Substitutions in a minibinder directed at an Ecp2 effector domain protein

The starting design was a 71-residue minibinder that lay against a largely loop-built surface of its target, an Ecp2 effector protein domain-containing protein from Eurotiomycetidae. All structures and outcomes described here were computed, and none was measured.

Target sequence: MFNKVLFAAALIGFTLASPLPLDDKTPLARRASVPADDACMVKDAFGFNNVEVYATKESMPIDQVCGQGYLDNFRGRCGVISDWGCMFVDENVNKVEEKEKNEDRIMGAKMTFKTQVFCSASDIMAAMGAASAADGKKPSSCIESEKWMLP

Starting binder sequence: MKRFKVSELSPSQLKRMKKFWEEVLNNPEKLEELDEGPFNVDIIEEDGKYYLYIWVIDDDDEIIVLEGELN

Backbone model:
């Protein structure tokens, strides 16, 4: 038996709040932004997949619990889902707190989780379509780039 | 000891890994353990043999859900 631990390094570092200042005349630094439509990313990581999903408000209505219907469908397709998180986000992918007071800022829901490695992008997209409130709406492919998973 | 990505495994190792995952997913007790907290997976080579570990941390205790050889 191994007692080694592993590790995982979540690095931070992005968001720096833009200083109030406006006003620096240099070009703004690029900030994360939500996809134009429902999207998914699946990345292989040391024996499991890291998955990130974005669902627009049509697919994941803001009057429901975040991820309502999605977690159950991911479990149905992939068997086990770990490290589940869901948050409503604004256009810069920042969590929107107090949803009832800030509904106008919400662009959609961001869901993050781990799956076993045999849960494919096709399984993820099928689960999204089954969960979507927008009549089967889902991405046509998942991204395997790391650009979107990091803030 | 060396960790591996799934993409580095041979086809026969992947087939064995898939059978191990099926064993876990078809066992209600193991599934319940995996739902208790974040799971982790390690694929480790030692002395030319490859090993799969699926485990979770439950209240600071490491619980091995499955251990198997990928050879």
């Amino acid at each position: 038996m191994f007692n080694k631990v592993l590790f995982a390094a979540a690095l931070i570092g992005f968001t720096l709040a833009s200083p109030l200042p406006l006003d620096d005349k240099t070009p703004l630094a690029r900030r994360a932004s939500v996809p134009a439509d429902d999207a998914c990313m699946v990345k292989d990581a040391f024996g499991f997949n890291n998955v990130e999903v974005y669902a627009t408000k049509e697919s994941m209505p803001i009057d429901q619990v975040c991820g309502q219907g999605y977690l159950d469908n991911f479990r149905g397709r992939c068997g086990v889902i770990s490290d589940w998180g869901c948050m409503f986000v604004d256009e810069n992918v920042n969590k929107v707190e107090e949803k009832e007071k800030n509904e106008d800022r919400i662009m959609g829901a961001k869901m993050t989780f781990k799956t076993q490695v045999f849960c494919s992008a096709s399984d993820i997209m099928a689960a999204m379509g089954a969960a979507s409130a927008a009549d089967g709406k889902k991405p046509s492919s998942c991204i395997e780039s790391e650009k979107w998973m990091l803030p | 000891m060396k960790r591996f990505k799934v993409s580095e495994l041979s086809p026969s190792q992947l087939k064995r890994m898939k059978k191990f995952w099926e064993e876990v997913l078809n066992n209600p007790e193991k599934l319940e353990e995996l739902d208790e907290g974040p799971f982790n997976v390690d694929i480790i080579e030692e002395d030319g043999k490859y090993y799969l570990y699926i485990w979770v941390i439950d209240d600071d205790d490491e619980i091995i859900v499955l251990e198997g050889e990928l050879n």

The binder's first helix placed M17, K18 and W21 around target F118, while binder L25 and L34 met target V80. In the loop after the second helix, binder F39 nestled among target F48, V80, S82, K114 and T115, forming backbone hydrogen bonds with S82 and K114. Binder K5, V6 and V41 covered the target loop from F46 to F48. Each variant was built on, and compared with, the best design up to that point, termed the baseline.

For the binder carrying L34→Y, predicted association with the target was strongly disfavored relative to the baseline. The leucine, in the second helix, had rested against target V80, whereas the tyrosine variant could not be placed reliably on the target. A longer, rigid ring with a polar tip may fit poorly where a branched aliphatic side chain meets a valine.

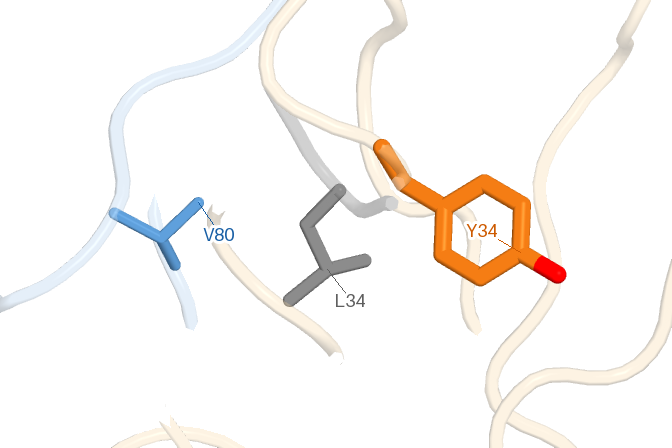
L34→Y near target V80, with the variant laid onto the baseline pose (old side chain gray, new side chain orange, target blue). The close-ups each come from a single predicted structure, whose polar contacts are dashed; the text goes by what most predictions agree on, which may be fewer bonds.

The predicted affinity of the variant combining K18→W, W21→Y and I43→Y decreased sharply. In the first helix, K18 had contacted target F118 and W21 had contacted target Q116 and F118, while I43 in the first strand only grazed target G47. No dependable binding mode remained. Rearranging the aromatic groups around F118 may have spoiled the fit, although the three effects could not be separated.

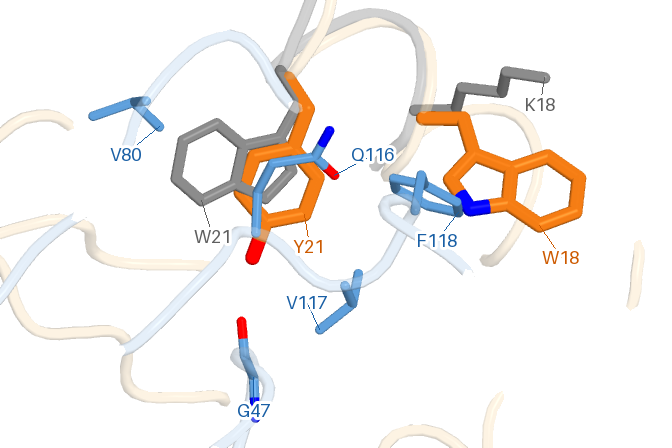
W21→Y and K18→W laid onto the baseline pose, with target G47, V80, Q116, V117 and F118.

In the variant with F4→V and D35→E, the binder's modelled hold on the target was stronger. F4, in the N-terminal loop, had brushed target F46 and G47, and valine kept only the light contact with F46. In the second helix, D35 had lacked a consistent partner, whereas glutamate, longer by a methylene group, just reached target V80. These marginal contacts did not clearly explain the gain. Both substitutions were carried forward.

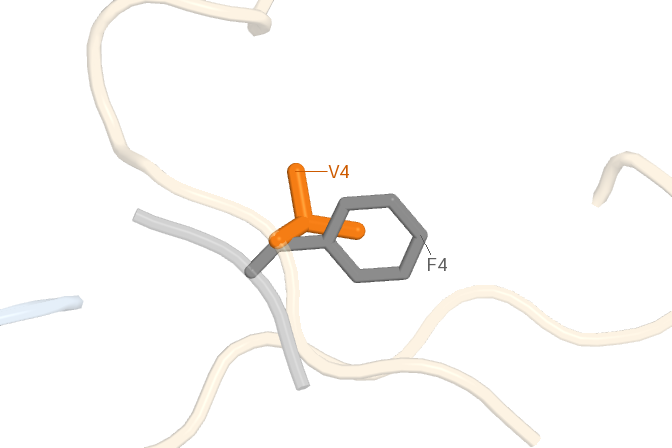
F4→V, with no target residue near enough to be drawn.

The combination of R3→F, K5→V and L25→Y was annotated as strongly affinity-reducing in the prediction. R3 and K5 in the N-terminal loop had lain against target F46, and L25 in the first helix against target G79 and V80. The binder adopted a different pose in which none of the new residues consistently engaged the target. Long, flexible cationic side chains can lie along an aromatic face, so their loss may have mattered, as may the added bulk at position 25.

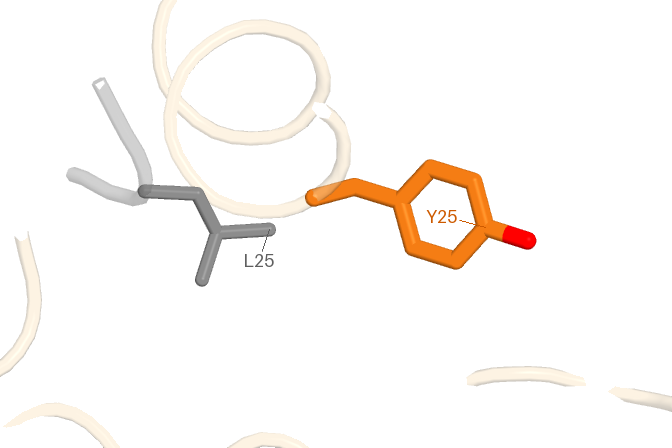
L25→Y, with the baseline binder laid onto the new pose and no target residue within drawing range.

Against the target, the variant with K5→F, V6→Y and S7→Y was predicted to perform far worse than the baseline. These loop residues had contacted target F46, G47 and, faintly, D44, respectively. In the altered pose, binder F5 and Y6 had no persistent partners, while Y7 met target G79 and F118 and hydrogen-bonded to the backbone of target R77. The new contacts apparently did not compensate for leaving the original arrangement.

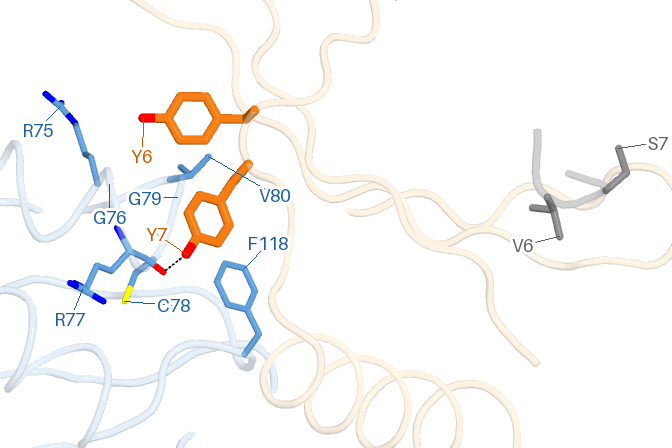
S7→Y and V6→Y with target R75 through V80 and F118, the baseline binder laid onto the new pose.

Our calculations indicated that K5→V, K18→I and G37→L together strongly disfavored complex formation. The lysines had flanked target F46 and F118, respectively, and G37, in the loop after the second helix, had lightly touched target S82. The variant's position on the target was uncertain. Short, β-branched side chains may lack the reach of lysine, and leucine may have crowded the loop, but no single cause was isolated.

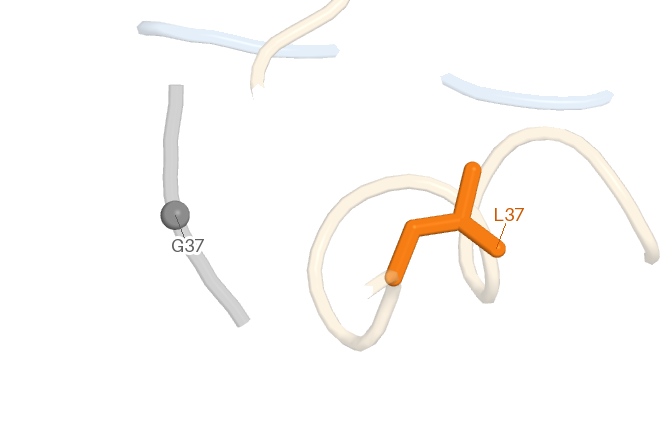
G37→L laid onto the baseline pose, with no target residue close enough to show.

For the binder carrying K5→L, K18→L and L31→Y, computed association was heavily disfavored relative to the baseline. The same lysines were replaced, along with a second-helix leucine that had contacted target V80, and no reliable complex emerged. Since leucine is not β-branched, branching alone could not account for both this result and the previous one. Loss of the lysines or a bulky ring beside V80 could each have contributed.

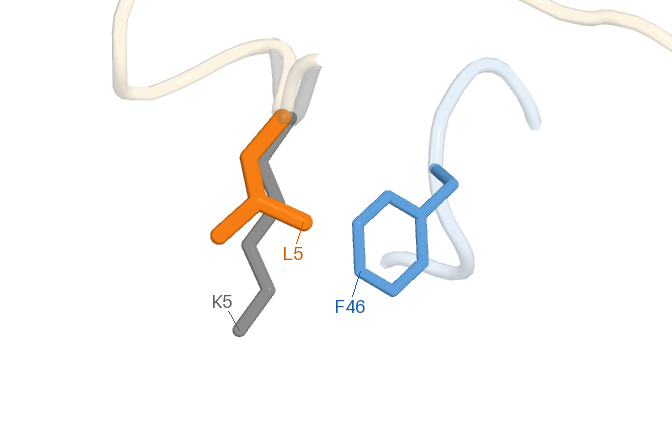
K5→L beside target F46, with the variant laid onto the baseline pose.

The G37→S variant's predicted affinity for the target increased. Where glycine had only skimmed target S82, serine formed a backbone hydrogen bond with it. Binder L34 also gained a backbone hydrogen bond to S82, and binder E35 formed a salt bridge with target R75. Serine is small but less flexible than glycine, and it may have settled the loop into a shape that aligned the neighboring residues with the target. This variant became the baseline.

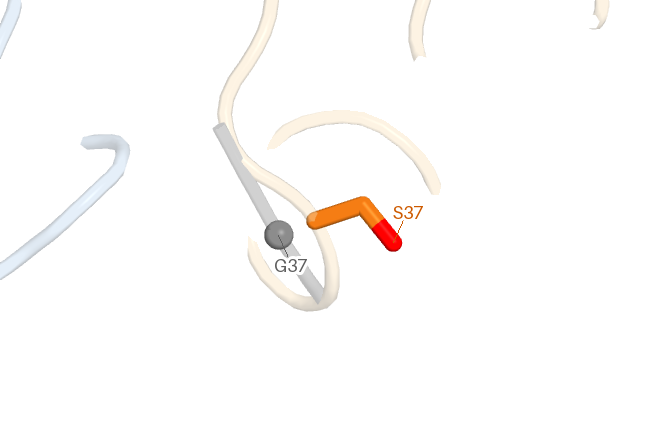
G37→S, with the previous binder laid onto the new pose and no target residue near enough to be drawn.

In the variant with M17→V, D42→N and E62→L, the binder's hold was predicted to be much weaker. First-helix M17 had spanned target G47, V117 and F118, but valine reached only F118. The strand positions 42 and 62, previously unengaged, now met the target's hydrophobic N-terminal segment, with N42 against target L11 and L62 against target A8 and L11. Binder M1 and R3 also contacted that segment. Meanwhile, binder L34 lost its contacts with target V80 and S82, and the salt bridge to target R75 disappeared. Removing acidic surface groups may have encouraged these outlying contacts at the expense of the main site.

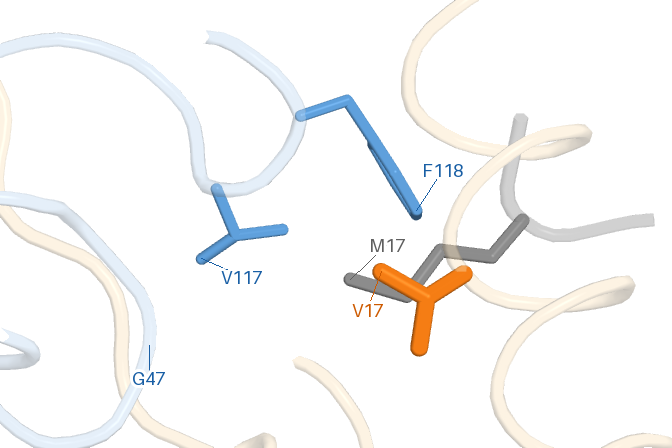
M17→V with target G47, V117 and F118.

L34→Y, introduced into the updated baseline, was computed to be strongly affinity-reducing. The leucine now had a backbone hydrogen bond to target S82 as well as its contact with target V80, yet tyrosine again left the complex poorly defined. The additional polar contacts nearby evidently did not make the ring tolerable.

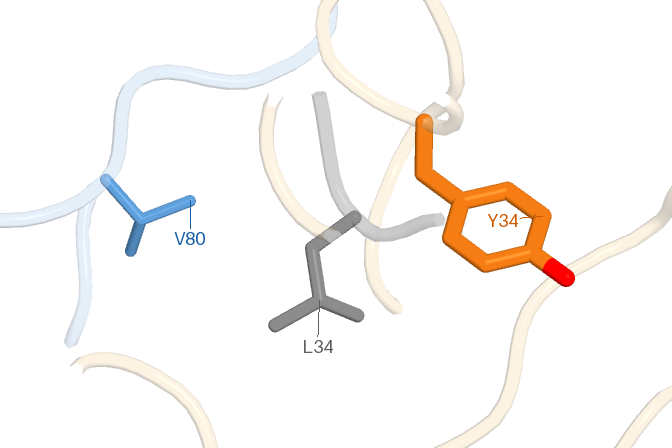
L34→Y and target V80, with the variant superimposed on the baseline pose.

Against the target, the variant with M17→L, K19→D and P38→A was predicted to perform better than the baseline. Binder L17 retained target F118 but gave up G47 and V117. Position 19, also in the first helix, made no regular target contact before or after, and A38 in the loop met target D83 as proline had. Binder E35 gained packing against target I81. Replacing the rigid proline might have let the adjoining helix settle closer, but none of the substitutions was tested alone. Because leucine and valine at position 17 kept the same partner, the narrower contact was probably not sufficient to explain the earlier valine variant's decline. All three substitutions were carried forward.

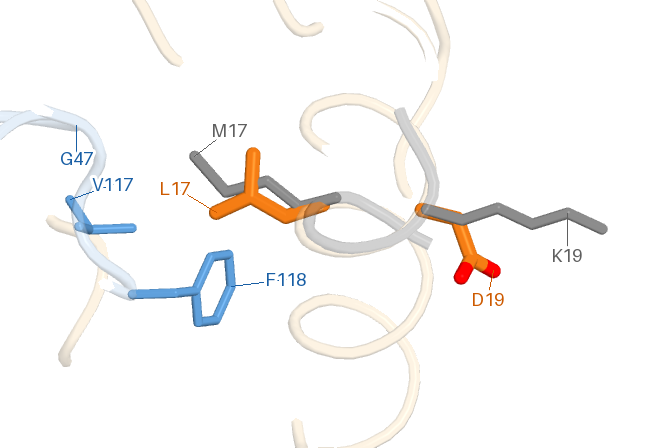
M17→L and K19→D with target G47, V117 and F118.

Our calculations indicated that L14→K, L34→Y and A38→P together greatly disfavored complex formation. L14 in the first helix had made glancing contact with target F118, L34 had engaged target V80 and S82, and A38 had adjoined target D83. The variant had no trustworthy placement. Proline had been compatible with the earlier baselines, so the tyrosine, already damaging alone, was the likeliest cause.

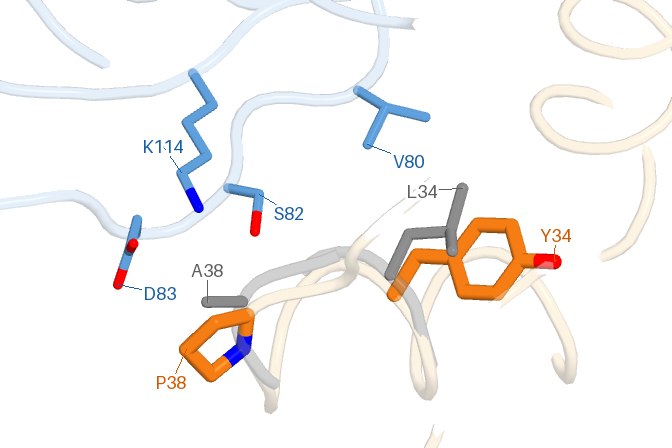
A38→P and L34→Y with target V80, S82, D83 and K114.

For the binder carrying D61→N, predicted association was about on par with the baseline. Neither residue at this third-strand position had a lasting contact with the target, consistent with the charge there mattering little to the interface. The substitution was not retained.

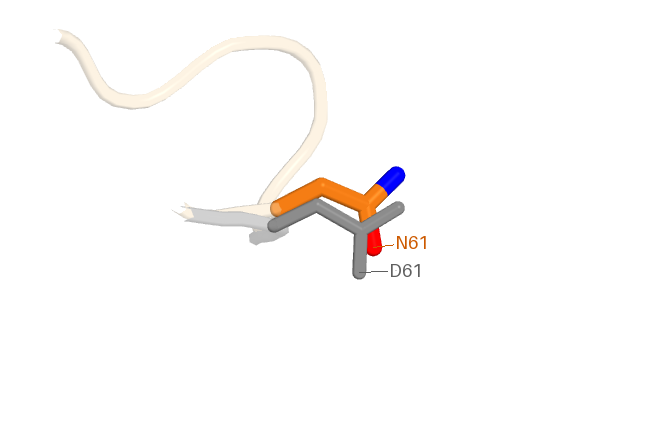
D61→N, with the baseline binder laid onto the new pose and no target residue in drawing range.

The L34→Y variant's computed affinity, assessed on the baseline containing L17 and A38, decreased steeply. Leucine's contacts with target V80 and S82 gave way to an unresolved binding mode. The same result with either proline or alanine at binder position 38 suggested a problem local to position 34.

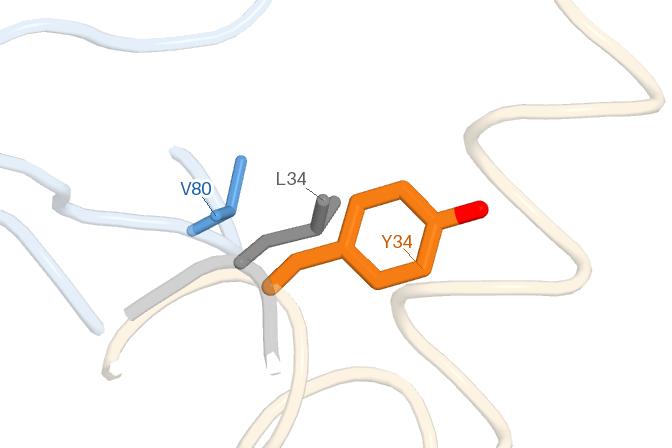
L34→Y next to target V80, with the variant placed on the baseline pose.

In the L25→A variant, the binder's predicted hold was essentially unchanged. Shortening this first-helix side chain removed its contacts with target G79 and V80. Binder V6 also lost contact with target G47, and binder E35 lost its packing against target I81 and its hydrogen bond to that residue's backbone. The contacts did not explain why these losses were tolerated, but the outcome suggested that a residue can lie in the interface without contributing much. The baseline kept leucine.

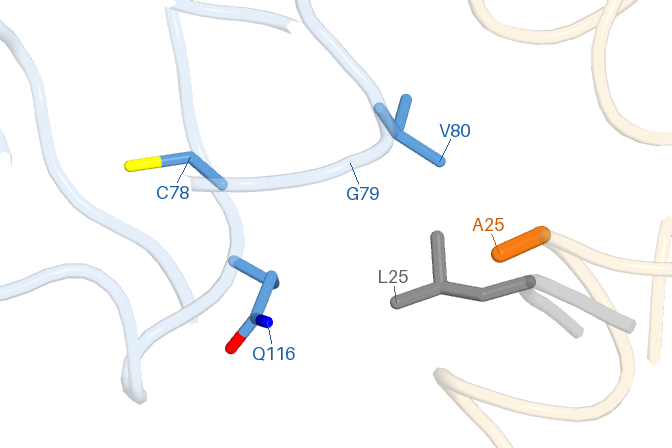
L25→A with target C78, G79, V80 and Q116.

L34→R was classed by the prediction as strongly affinity-reducing. With arginine in place of the leucine that had engaged target V80 and S82, the binder could not be positioned with confidence. Arginine could in principle make the same backbone hydrogen bond, which pointed to the side chain as the cause. Like tyrosine, it is longer and more polar than leucine, and probably ill suited to close packing against valine.

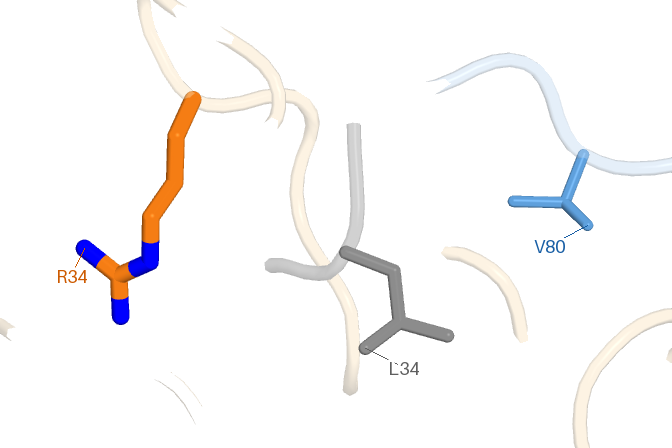
L34→R near target V80, with the variant laid onto the baseline pose.

Against the target, the variant with L14→K and L34→Y was predicted to perform far worse than the baseline. It replaced a leucine at the edge of target F118 and the leucine beside target V80, and it yielded no well-defined complex. The lysine did not rescue the tyrosine substitution, and its own effect remained unknown.

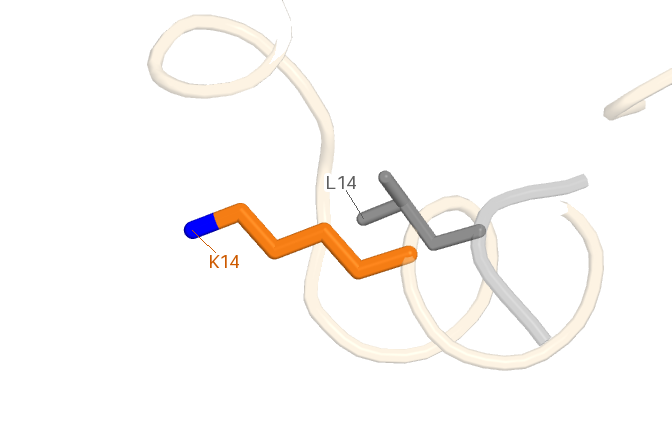
L14→K, with no target residue close enough to be drawn.

The best design overall carried F4→V, M17→L, K19→D, D35→E, G37→S and P38→A. It was predicted to be far better than the starting design, and its interface was modelled with confidence.

Final binder sequence: MKRVKVSELSPSQLKRLKDFWEEVLNNPEKLEELEESAFNVDIIEEDGKYYLYIWVIDDDDEIIVLEGELN

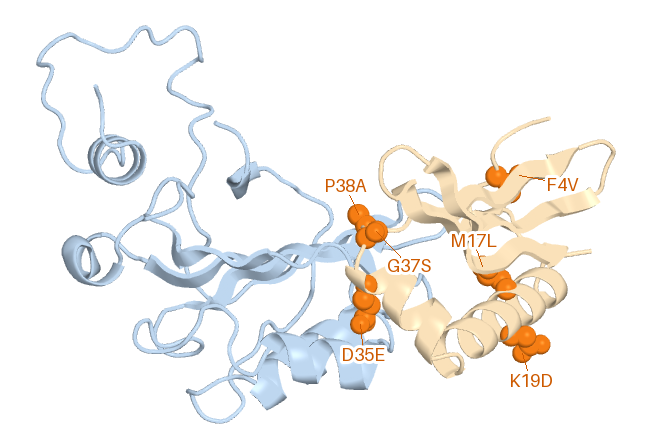
The whole final complex, with the target pale blue, the binder pale orange and side chains that differ from the start as orange spheres.

Taken together, the predictions favored a binder that covered target V80 with compact hydrophobic side chains and hydrogen-bonded through the backbone at target S82. The clearest preferences were for leucine at binder position 34 and serine over glycine at 37. Beside them, glutamate at 35 reached target R75 and I81, and alanine at 38 met target D83, although both arrived with other substitutions. The best design also kept aromatic F39 among target F48, V80 and K114 and aliphatic V41 against target G47 and F48, neither of which binder residues was varied. Long basic side chains at 3 and 5 lay against target F46, and binder L17, K18 and W21 surrounded target F118, with support only from combined substitutions. The predictions argued most firmly against tyrosine or arginine at 34. They also disfavored combinations that added aromatic bulk to the interface, made K5 or K18 hydrophobic, or paired valine at 17 with removal of the acids at 42 and 62, whereas shortening L25 or neutralizing D61 made little difference.